The target is an isomerase from Alphaproteobacteria.

Target sequence: MQIPVYLVDAFADKPLTGNPAAVCPLDRWLPDAVMQSIAAEMNQSETVFFVPRGEGAGTETHRECDVRWFTPTREVDMIGHATLAAGHLLLNRLAPALEEIRFFSSSAEMSVHRENGLLKLQMPALLPAAVEEPDGLSQALGAKPQQVLAAKHYLAVFENADDVLRLRPDFDVLSKLPLPAVIVTAKSQGEDDFVSRFFAPANGVPEDSVSGVAHCCLATFWSSRLGKQQLRGRQLSSRGGTVLCHHDGAKVVLGGNAVVTLEGRISF

Starting nanobody, numbered sequentially along the chain: QLQLVESGGGLVQAGGSMRLSCAASRNTHNVQVGWHRQAPGKQRELVAKIYYVGFAYADSVKGRFTISRDNTKNTVYLQMNSLKVEDTAVYYCAAEDYITGEEYWGQGTQVTVSS

Predicted starting complex, target first:
């Protein structure tokens, strides 16, 4: 049994940067255990599988797929970078007549379209609210943030980009926090509006390379703080990446490029 | 190697309908498949294409032709309705591998629309 598999670097302008995802287009769903085993074999932060909806779903330029995401160890939901990677493959290789592809999971709808030479991923805005700093957060980060907020994740705000860059978190302590993932951010100088890092050790990934879901929160926060709807964020992981953000009330549109780095077939 | 065999062509009166079939020797999920046609004295032109998801049509056939796929039979169809004399051509099934770019072509089937 063979299926096609691709490695795609999302939020990347060149190969071997951004956040790699394994991408598996399917004709029909495989057994869950098989998809989980393929995700373990690929060993990326996530593997995305999708199946086209029937011929009547959508229009000539706008089509629909069902989508599922797996880490090496479990199924997860709402994975932005892997969905951008899937959209890139579809719009540039597998279905180049399309202008938009809509992805449906059991809990969410996401879409990818082309605009001004970039891929655009629409996701919900996540508005963080100020909270009292949880016990252990400063210890876990190795520094005291100026402000702590929370939404789906903690958001820890620092004074400058160097503070964020220098962090060397204790992932064991961090994984024990009430919210098991932390976005760290600071205002930036120069072309970028802000910088970030994203730590999610409880999910089996200590630091995410470029997180789409983190930018749903970051774009919302920085849009308000800077009085801008259009933002450029740089995630300071070892691979790094740039995310263009547009905050529009209830939604965030994340823009970036993607690059296919490997194409082939996997046997099982 | 992928082999493509067209069938269903023949003679039909203007205003009539016809369905072409393109049988593939294996599943087609790794290829994009299309129908092309070549009328006498003209260049070959794309008629319709089916992708991994979605499809496209030439302007001259929109609303009259429908491309579809049956993955259980490894077959791509072209349903041609409201046929015109101008639709007279040899119709070719073609596929292109998404990874290698390799092209595969059928032998073609004649469609003749009489007035």
């Amino acid at each position: 049994m063979q299926i096609p598999v691709y490695l795609v670097d999302a939020f990347a302008d060149k190969p071997l940067t951004g956040n790699p995802a394994a991408v598996c287009p399917l004709d029909r769903w495989l057994p869950d255990a098989v998809m989980q085993s393929i995700a373990a074999e690929m060993n990326q932060s996530e593997t995305v599988f999708f199946v086209p909806r029937g011929e009547g779903a959508g229009t000539e330029t706008h089509r629909e797929c069902d989508v599922r995401w797996f880490t090496p160890t479990r199924e997860v939901d709402m994975i932005g970078h892997a969905t951008l990677a899937a959209g890139h493959l579809l719009l540039n290789r597998l279905a180049p007549a399309l202008e938009e592809i809509r992805f449906f999971s059991s809990s969410a709808e996401m879409s990818v379209h082309r605009e001004n030479g970039l891929l655009k991923l629409q996701m919900p805005a996540l508005l963080p609210a100020a909270v009292e700093e949880p016990d252990g957060l400063s210890q876990a980060l190795g520094a005291k943030p100026q402000q702590v907020l929370a939404a789906k994740h903690y958001l820890a705000v620092f004074e400058n980009a160097d503070d964020v860059l220098r962090l060397r978190p204790d992932f064991d302590v961090l994984s024990k926090l009430p919210l098991p993932a932390v976005i760290v951010t600071a205002k930036s100088q120069g072309e970028d509006d802000f910088v970030s890092r994203f730590f999610a050790p409880a999910n089996g990934v200590p630091e995410d390379s470029v997180s789409g879901v983190a930018h749903c929160c970051l774009a919302t926060f920085w849009s308000s703080r800077l009085g801008k709807q259009q933002l450029r964020g740089r995630q300071l992981s070892s691979r790094g990446g740039t995310v263009l953000c547009h905050h529009d009330g209830a939604k965030v549109v994340l823009g970036g490029n993607a690059v296919v780095t490997l194409e082939g077939r996997i046997s099982f | 190697q992928l082999q493509l065999v067209e069938s269903g062509g023949g003679l039909v009166q203007a205003g009539g309908s016809m369905r072409l079939s393109c049988a593939a020797s294996r599943n087609t999920h790794n290829v994009q498949v299309g129908w092309h046609r070549q009328a006498p004295g003209k260049q070959r032109e794309l008629v319709a294409k089916i992708y991994y998801v979605g499809f496209a049509y030439a302007d001259s056939v929109k609303g009259r032709f429908t491309i579809s796929r049956d993955n259980t039979k490894n077959t791509v169809y072209l349903q041609m309705n409201s046929l015109k004399v101008e639709d007279t051509a040899v119709y070719y099934c073609a596929a292109e591998d998404y990874i290698t770019g390799e092209e595969y072509w059928g032998q073609g089937t004649q469609v003749t629309v009489s007035s």

All structures and binding effects described here are computed rather than measured.

The V53W mutant is predicted to leave the nanobody far less able to bind the target. In the starting design, which serves as the first reference, V53 of CDR2 rests against target P52 and R63. With tryptophan there, the binder cannot be placed reliably on the target. The likely reason is that the indole is too bulky for the space that valine occupies, and V53 stays.

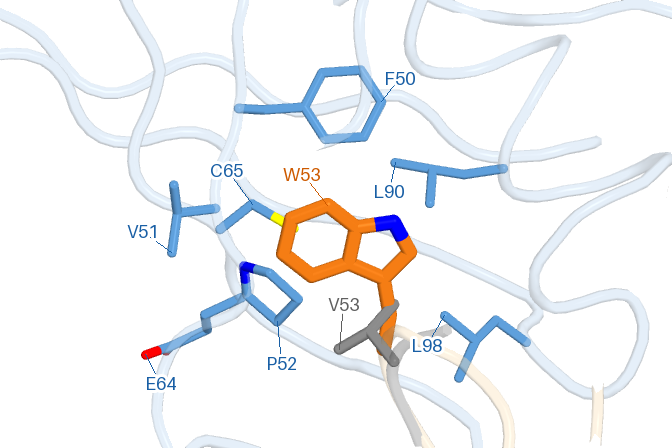
V53W, laid onto the reference pose near target P52, C65, L90 and L98, with the old side chain in gray, the new one in orange and target residues in blue. In every panel, a dashed line is a polar contact in that particular model; the text counts only contacts that most of the models share.

In CDR3, I99A makes the binder's predicted affinity worse. The reference lays I99 across Y6, E263 and G264, all in strands of the target, whereas the alanine mutant has no dependable binding mode. A lone methyl group probably covers too little of this surface, so the isoleucine is retained.

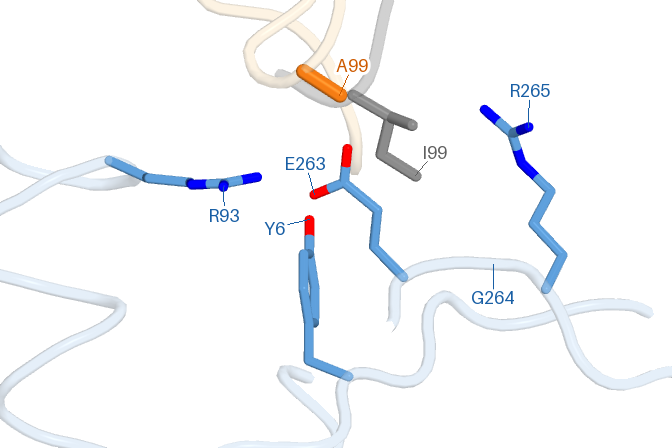
I99A beside target Y6, R93, E263, G264 and R265.

Set against the reference, the F55A mutant is expected to bind more tightly. F55, in CDR2, only grazes target E60 and R63, and A55 makes no lasting contact with the target, so the contacts do not explain the gain. One possibility is that a large nonpolar ring beside charged residues costs more than it contributes. F55A is carried forward into the reference.

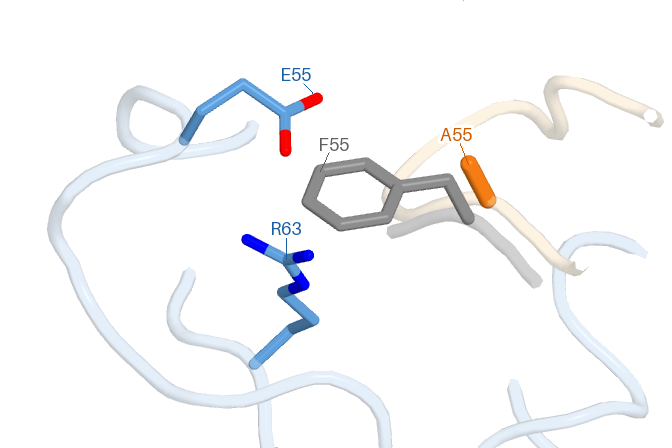
F55A with target E55 and R63.

Introduced into this reference, Y52A severely impairs modelled binding. Y52 of CDR2 nestles among target P25, L26, F50, P52, L90 and L94. Its hydroxyl forms hydrogen bonds with the backbone of L26 and F50, while its own backbone bonds with that of L94. Alanine removes both ring and hydroxyl, and no convincing complex emerges. This suggests that the tyrosine anchors the binder in a largely hydrophobic pocket, and it is kept.

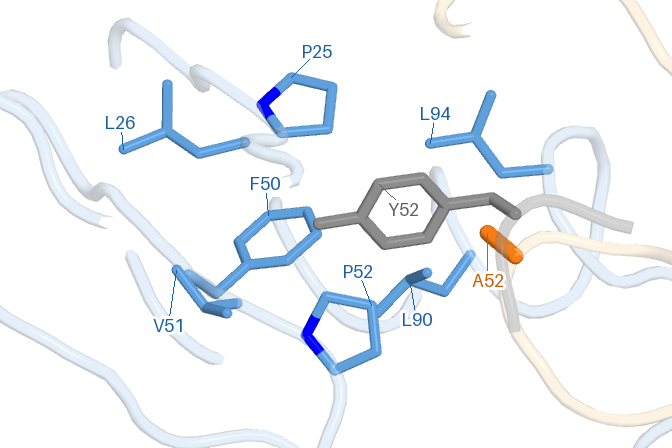
Y52A, laid onto the reference pose among target P25, L26, F50, P52, L90 and L94.

The effect of V53L is to boost predicted binding. Leucine preserves the contacts that valine makes with target P52 and R63, and it also reaches target L98. A modestly longer aliphatic chain appears to pick up nearby hydrophobic surface without the crowding expected of a large, rigid tryptophan. The reference now carries V53L/F55A.

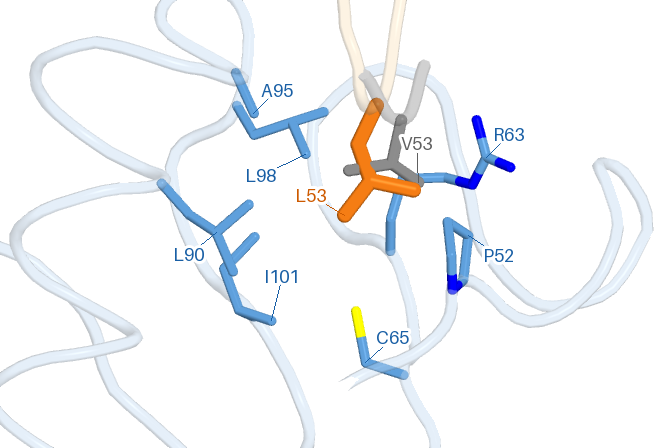
V53L surrounded by target P52, R63, C65, L90, L98 and I101.

The I99V mutant is computed to be much less able to bind the target. Valine still lies against target E263 and G264, but it loses the contact with Y6. The two side chains differ by a single carbon, which suggests that the tip of the isoleucine matters because it reaches the target's aromatic residue. The reference is unchanged.

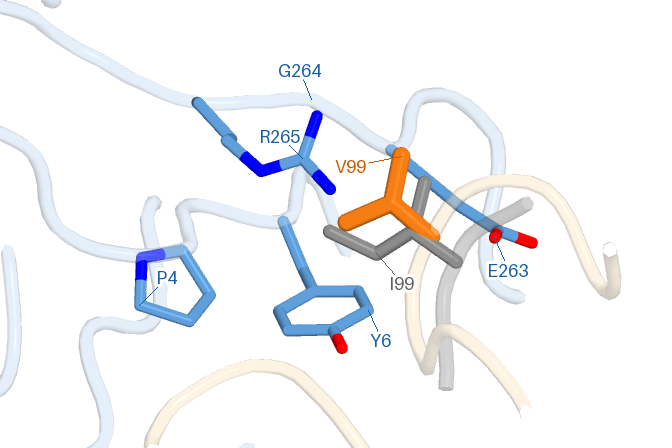
I99V near target P4, Y6, E263, G264 and R265.

Back in CDR2, Y52I makes the nanobody bind far worse in the prediction. The tyrosine's network with target L26, F50 and their neighbours gives way to an uncertain placement of the binder. Isoleucine is hydrophobic, like the pocket lining, but it is shorter, branches close to the backbone and has no hydroxyl. Nonpolar character alone seems insufficient, and Y52 remains.

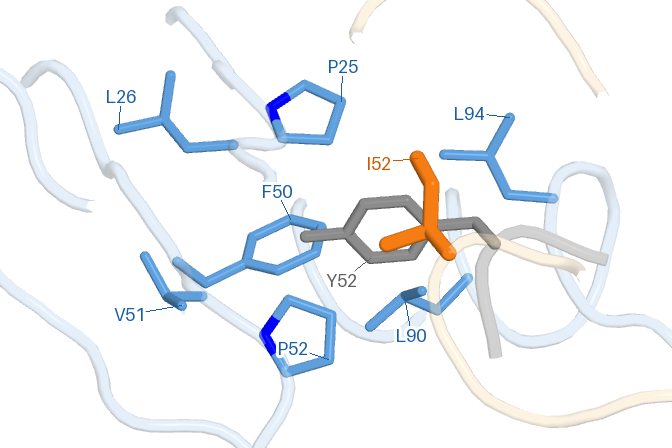
Y52I among target P25, L26, F50, P52, L90 and L94.

Compared with the reference, the I99L mutant is predicted to bind much more weakly. Like valine, leucine keeps target E263 and G264 and gives up Y6. Because leucine and isoleucine are isomers, size cannot readily account for the difference. More probably, the position of the branch decides whether the side chain can meet Y6. The replacement is dropped.

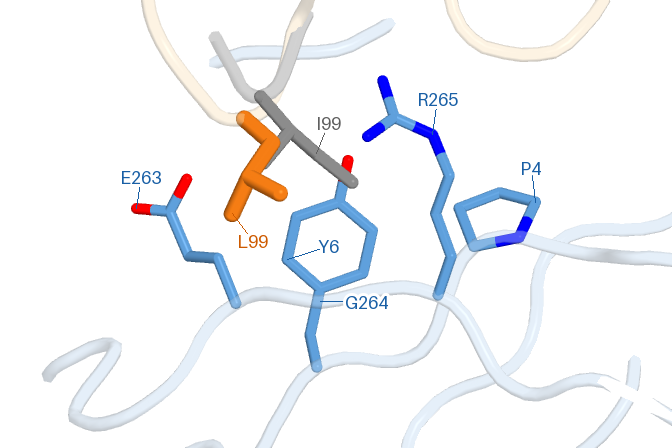
I99L alongside target P4, Y6, E263, G264 and R265.

Swapped into the reference, Y51L sharply impairs computed binding. Y51 of CDR2 leans on P96 and A97 in a target loop, and the leucine mutant yields no trustworthy arrangement of the two proteins. Aromatic rings often stack favourably against proline, and a branched aliphatic chain may be a poor substitute for that flat face. Y51 is retained.

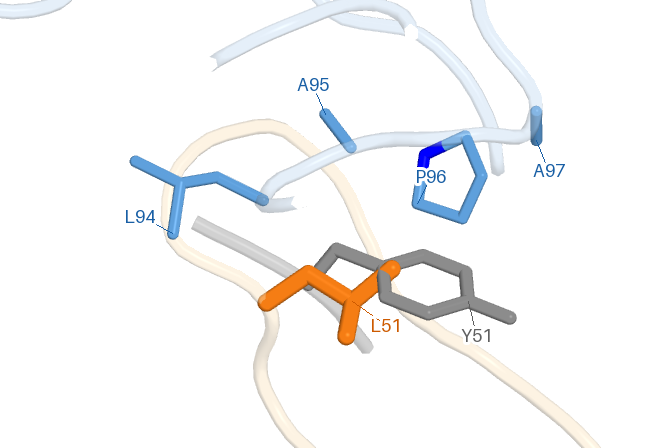
Y51L next to target L94, A95, P96 and A97.

What Y52L does is greatly reduce predicted binding. Where the tyrosine fills the pocket between target L26, F50 and L94, leucine leaves the binder without a reliable seat. It avoids isoleucine's branch near the backbone, so the shared problem is more likely the missing ring, the missing hydroxyl or both. The reference keeps Y52.

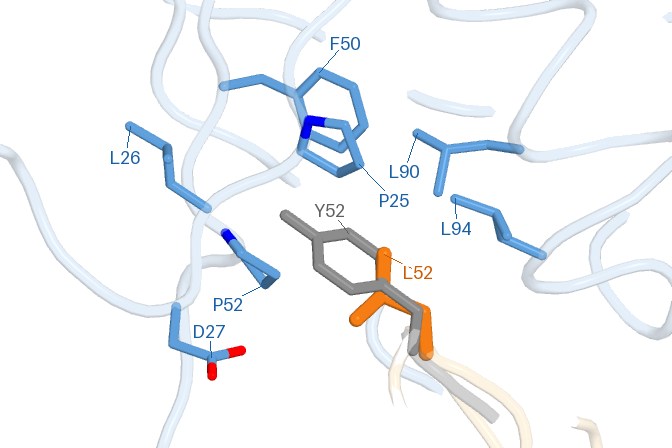
Y52L among target P25, L26, F50, P52, L90 and L94.

The H29F mutant is expected to be better able to bind the target. In the current reference, H29 of CDR1 touches target P4, L26 and D27, while F29 touches only L26 and D27. The position gains no new partner, so the contacts alone leave the improvement unexplained. Phenylalanine may fit more comfortably against L26, or be easier to bury than the polar imidazole. The reference becomes H29F/V53L/F55A.

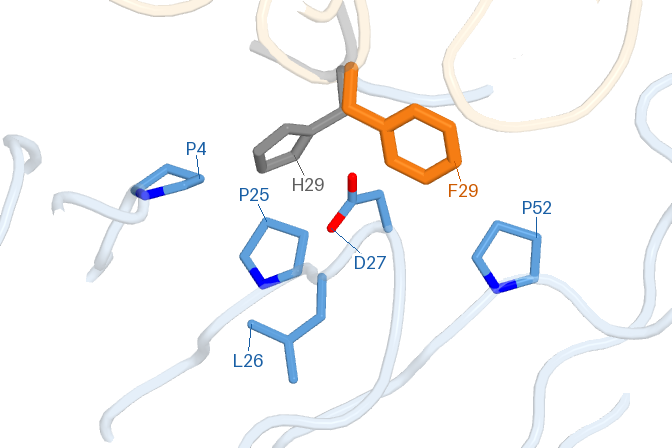
H29F with target P4, P25, L26, D27 and P52.

Y51W makes the binder's modelled affinity far worse. Y51 sits against target P96 in this reference, but with tryptophan the bound position is poorly defined. Taken with Y51L, this suggests that neither hydrophobicity nor aromaticity is enough. The site may depend on the dimensions of the tyrosine ring or on its hydroxyl, and these mutants do not separate the two. The tyrosine stays.

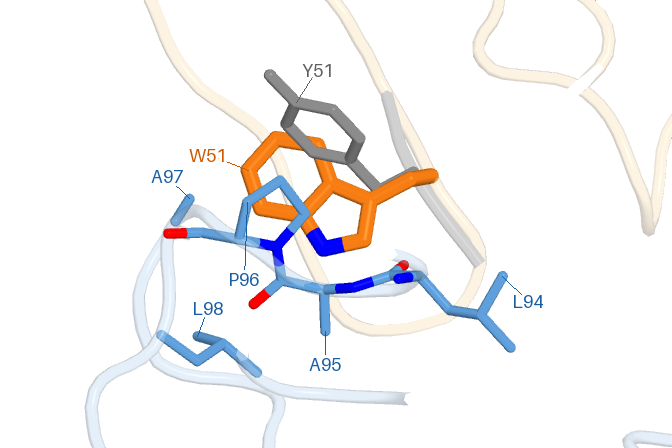
Y51W, laid onto the reference pose beside target L94, A95, P96, A97 and L98.

Relative to the reference, the N27Y mutant is computed to bind much more weakly. N27 of CDR1 forms a hydrogen bond with target D27, whereas the tyrosine merely rests against that aspartate. Other contacts shift too: binder L53 gains target C65 and I101, binder A55 gains target T59, and binder Y98 loses target R93. The lost hydrogen bond, a wider repositioning of the nanobody or both may be responsible. N27 is kept.

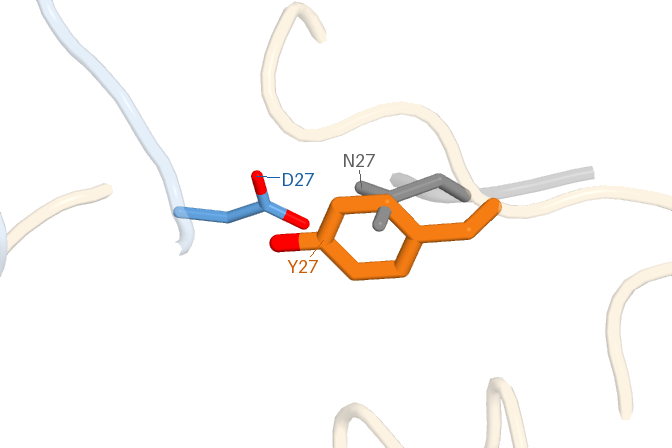
N27Y beside target D27.

Placed in the reference, G54L severely impairs predicted binding. G54 of CDR2 only brushes target L98, and the leucine mutant has no well-defined position on the target. There may be no room for a bulky side chain, or the loop may need a backbone conformation that glycine adopts most easily. The replacement is not carried forward.

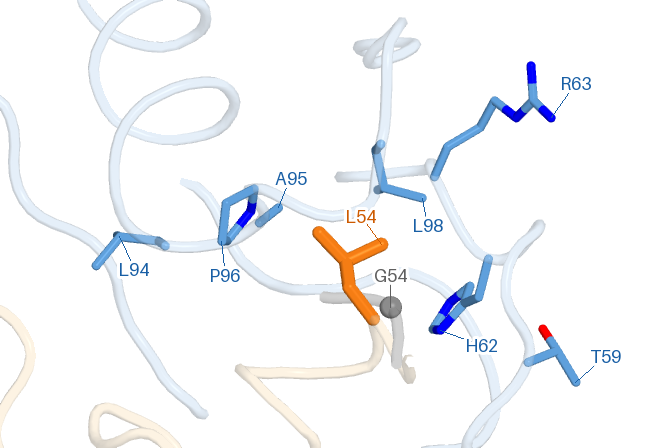
G54L, laid onto the reference pose near target T59, H62, R63, P96 and L98.

The best design overall is H29F/V53L/F55A, which has a confidently modelled interface and is predicted to bind far better than the starting nanobody.

Final sequence: QLQLVESGGGLVQAGGSMRLSCAASRNTFNVQVGWHRQAPGKQRELVAKIYYLGAAYADSVKGRFTISRDNTKNTVYLQMNSLKVEDTAVYYCAAEDYITGEEYWGQGTQVTVSS

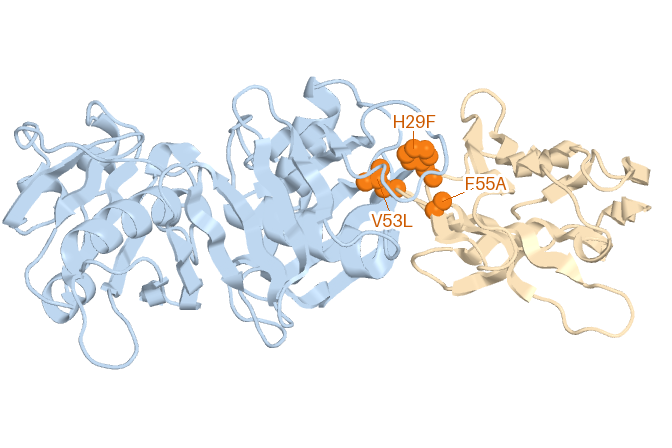
The final complex, with the target in pale blue, the binder in pale orange and the side chains of H29F/V53L/F55A as orange spheres.

Against this target, the predictions favour an interface built around three binder residues: tyrosine at 52 to fill the hydrophobic pocket and bond to the backbone of target L26 and F50, tyrosine at 51 against target P96, and isoleucine at 99 to reach target Y6. Around these, they prefer leucine at 53 extending to target L98, phenylalanine at 29 beside target L26, asparagine at 27 bonding to target D27, glycine at 54 and a small alanine at 55. Binder D97 forms a salt bridge with target R265, and binder Y98 lies against target R93 and L94, although neither is tested by replacement. The predictions argue against aliphatic substitutes for Y51 or Y52, tryptophan at 51 or 53, bulky residues at 27 or 54, and even close relatives of isoleucine at 99.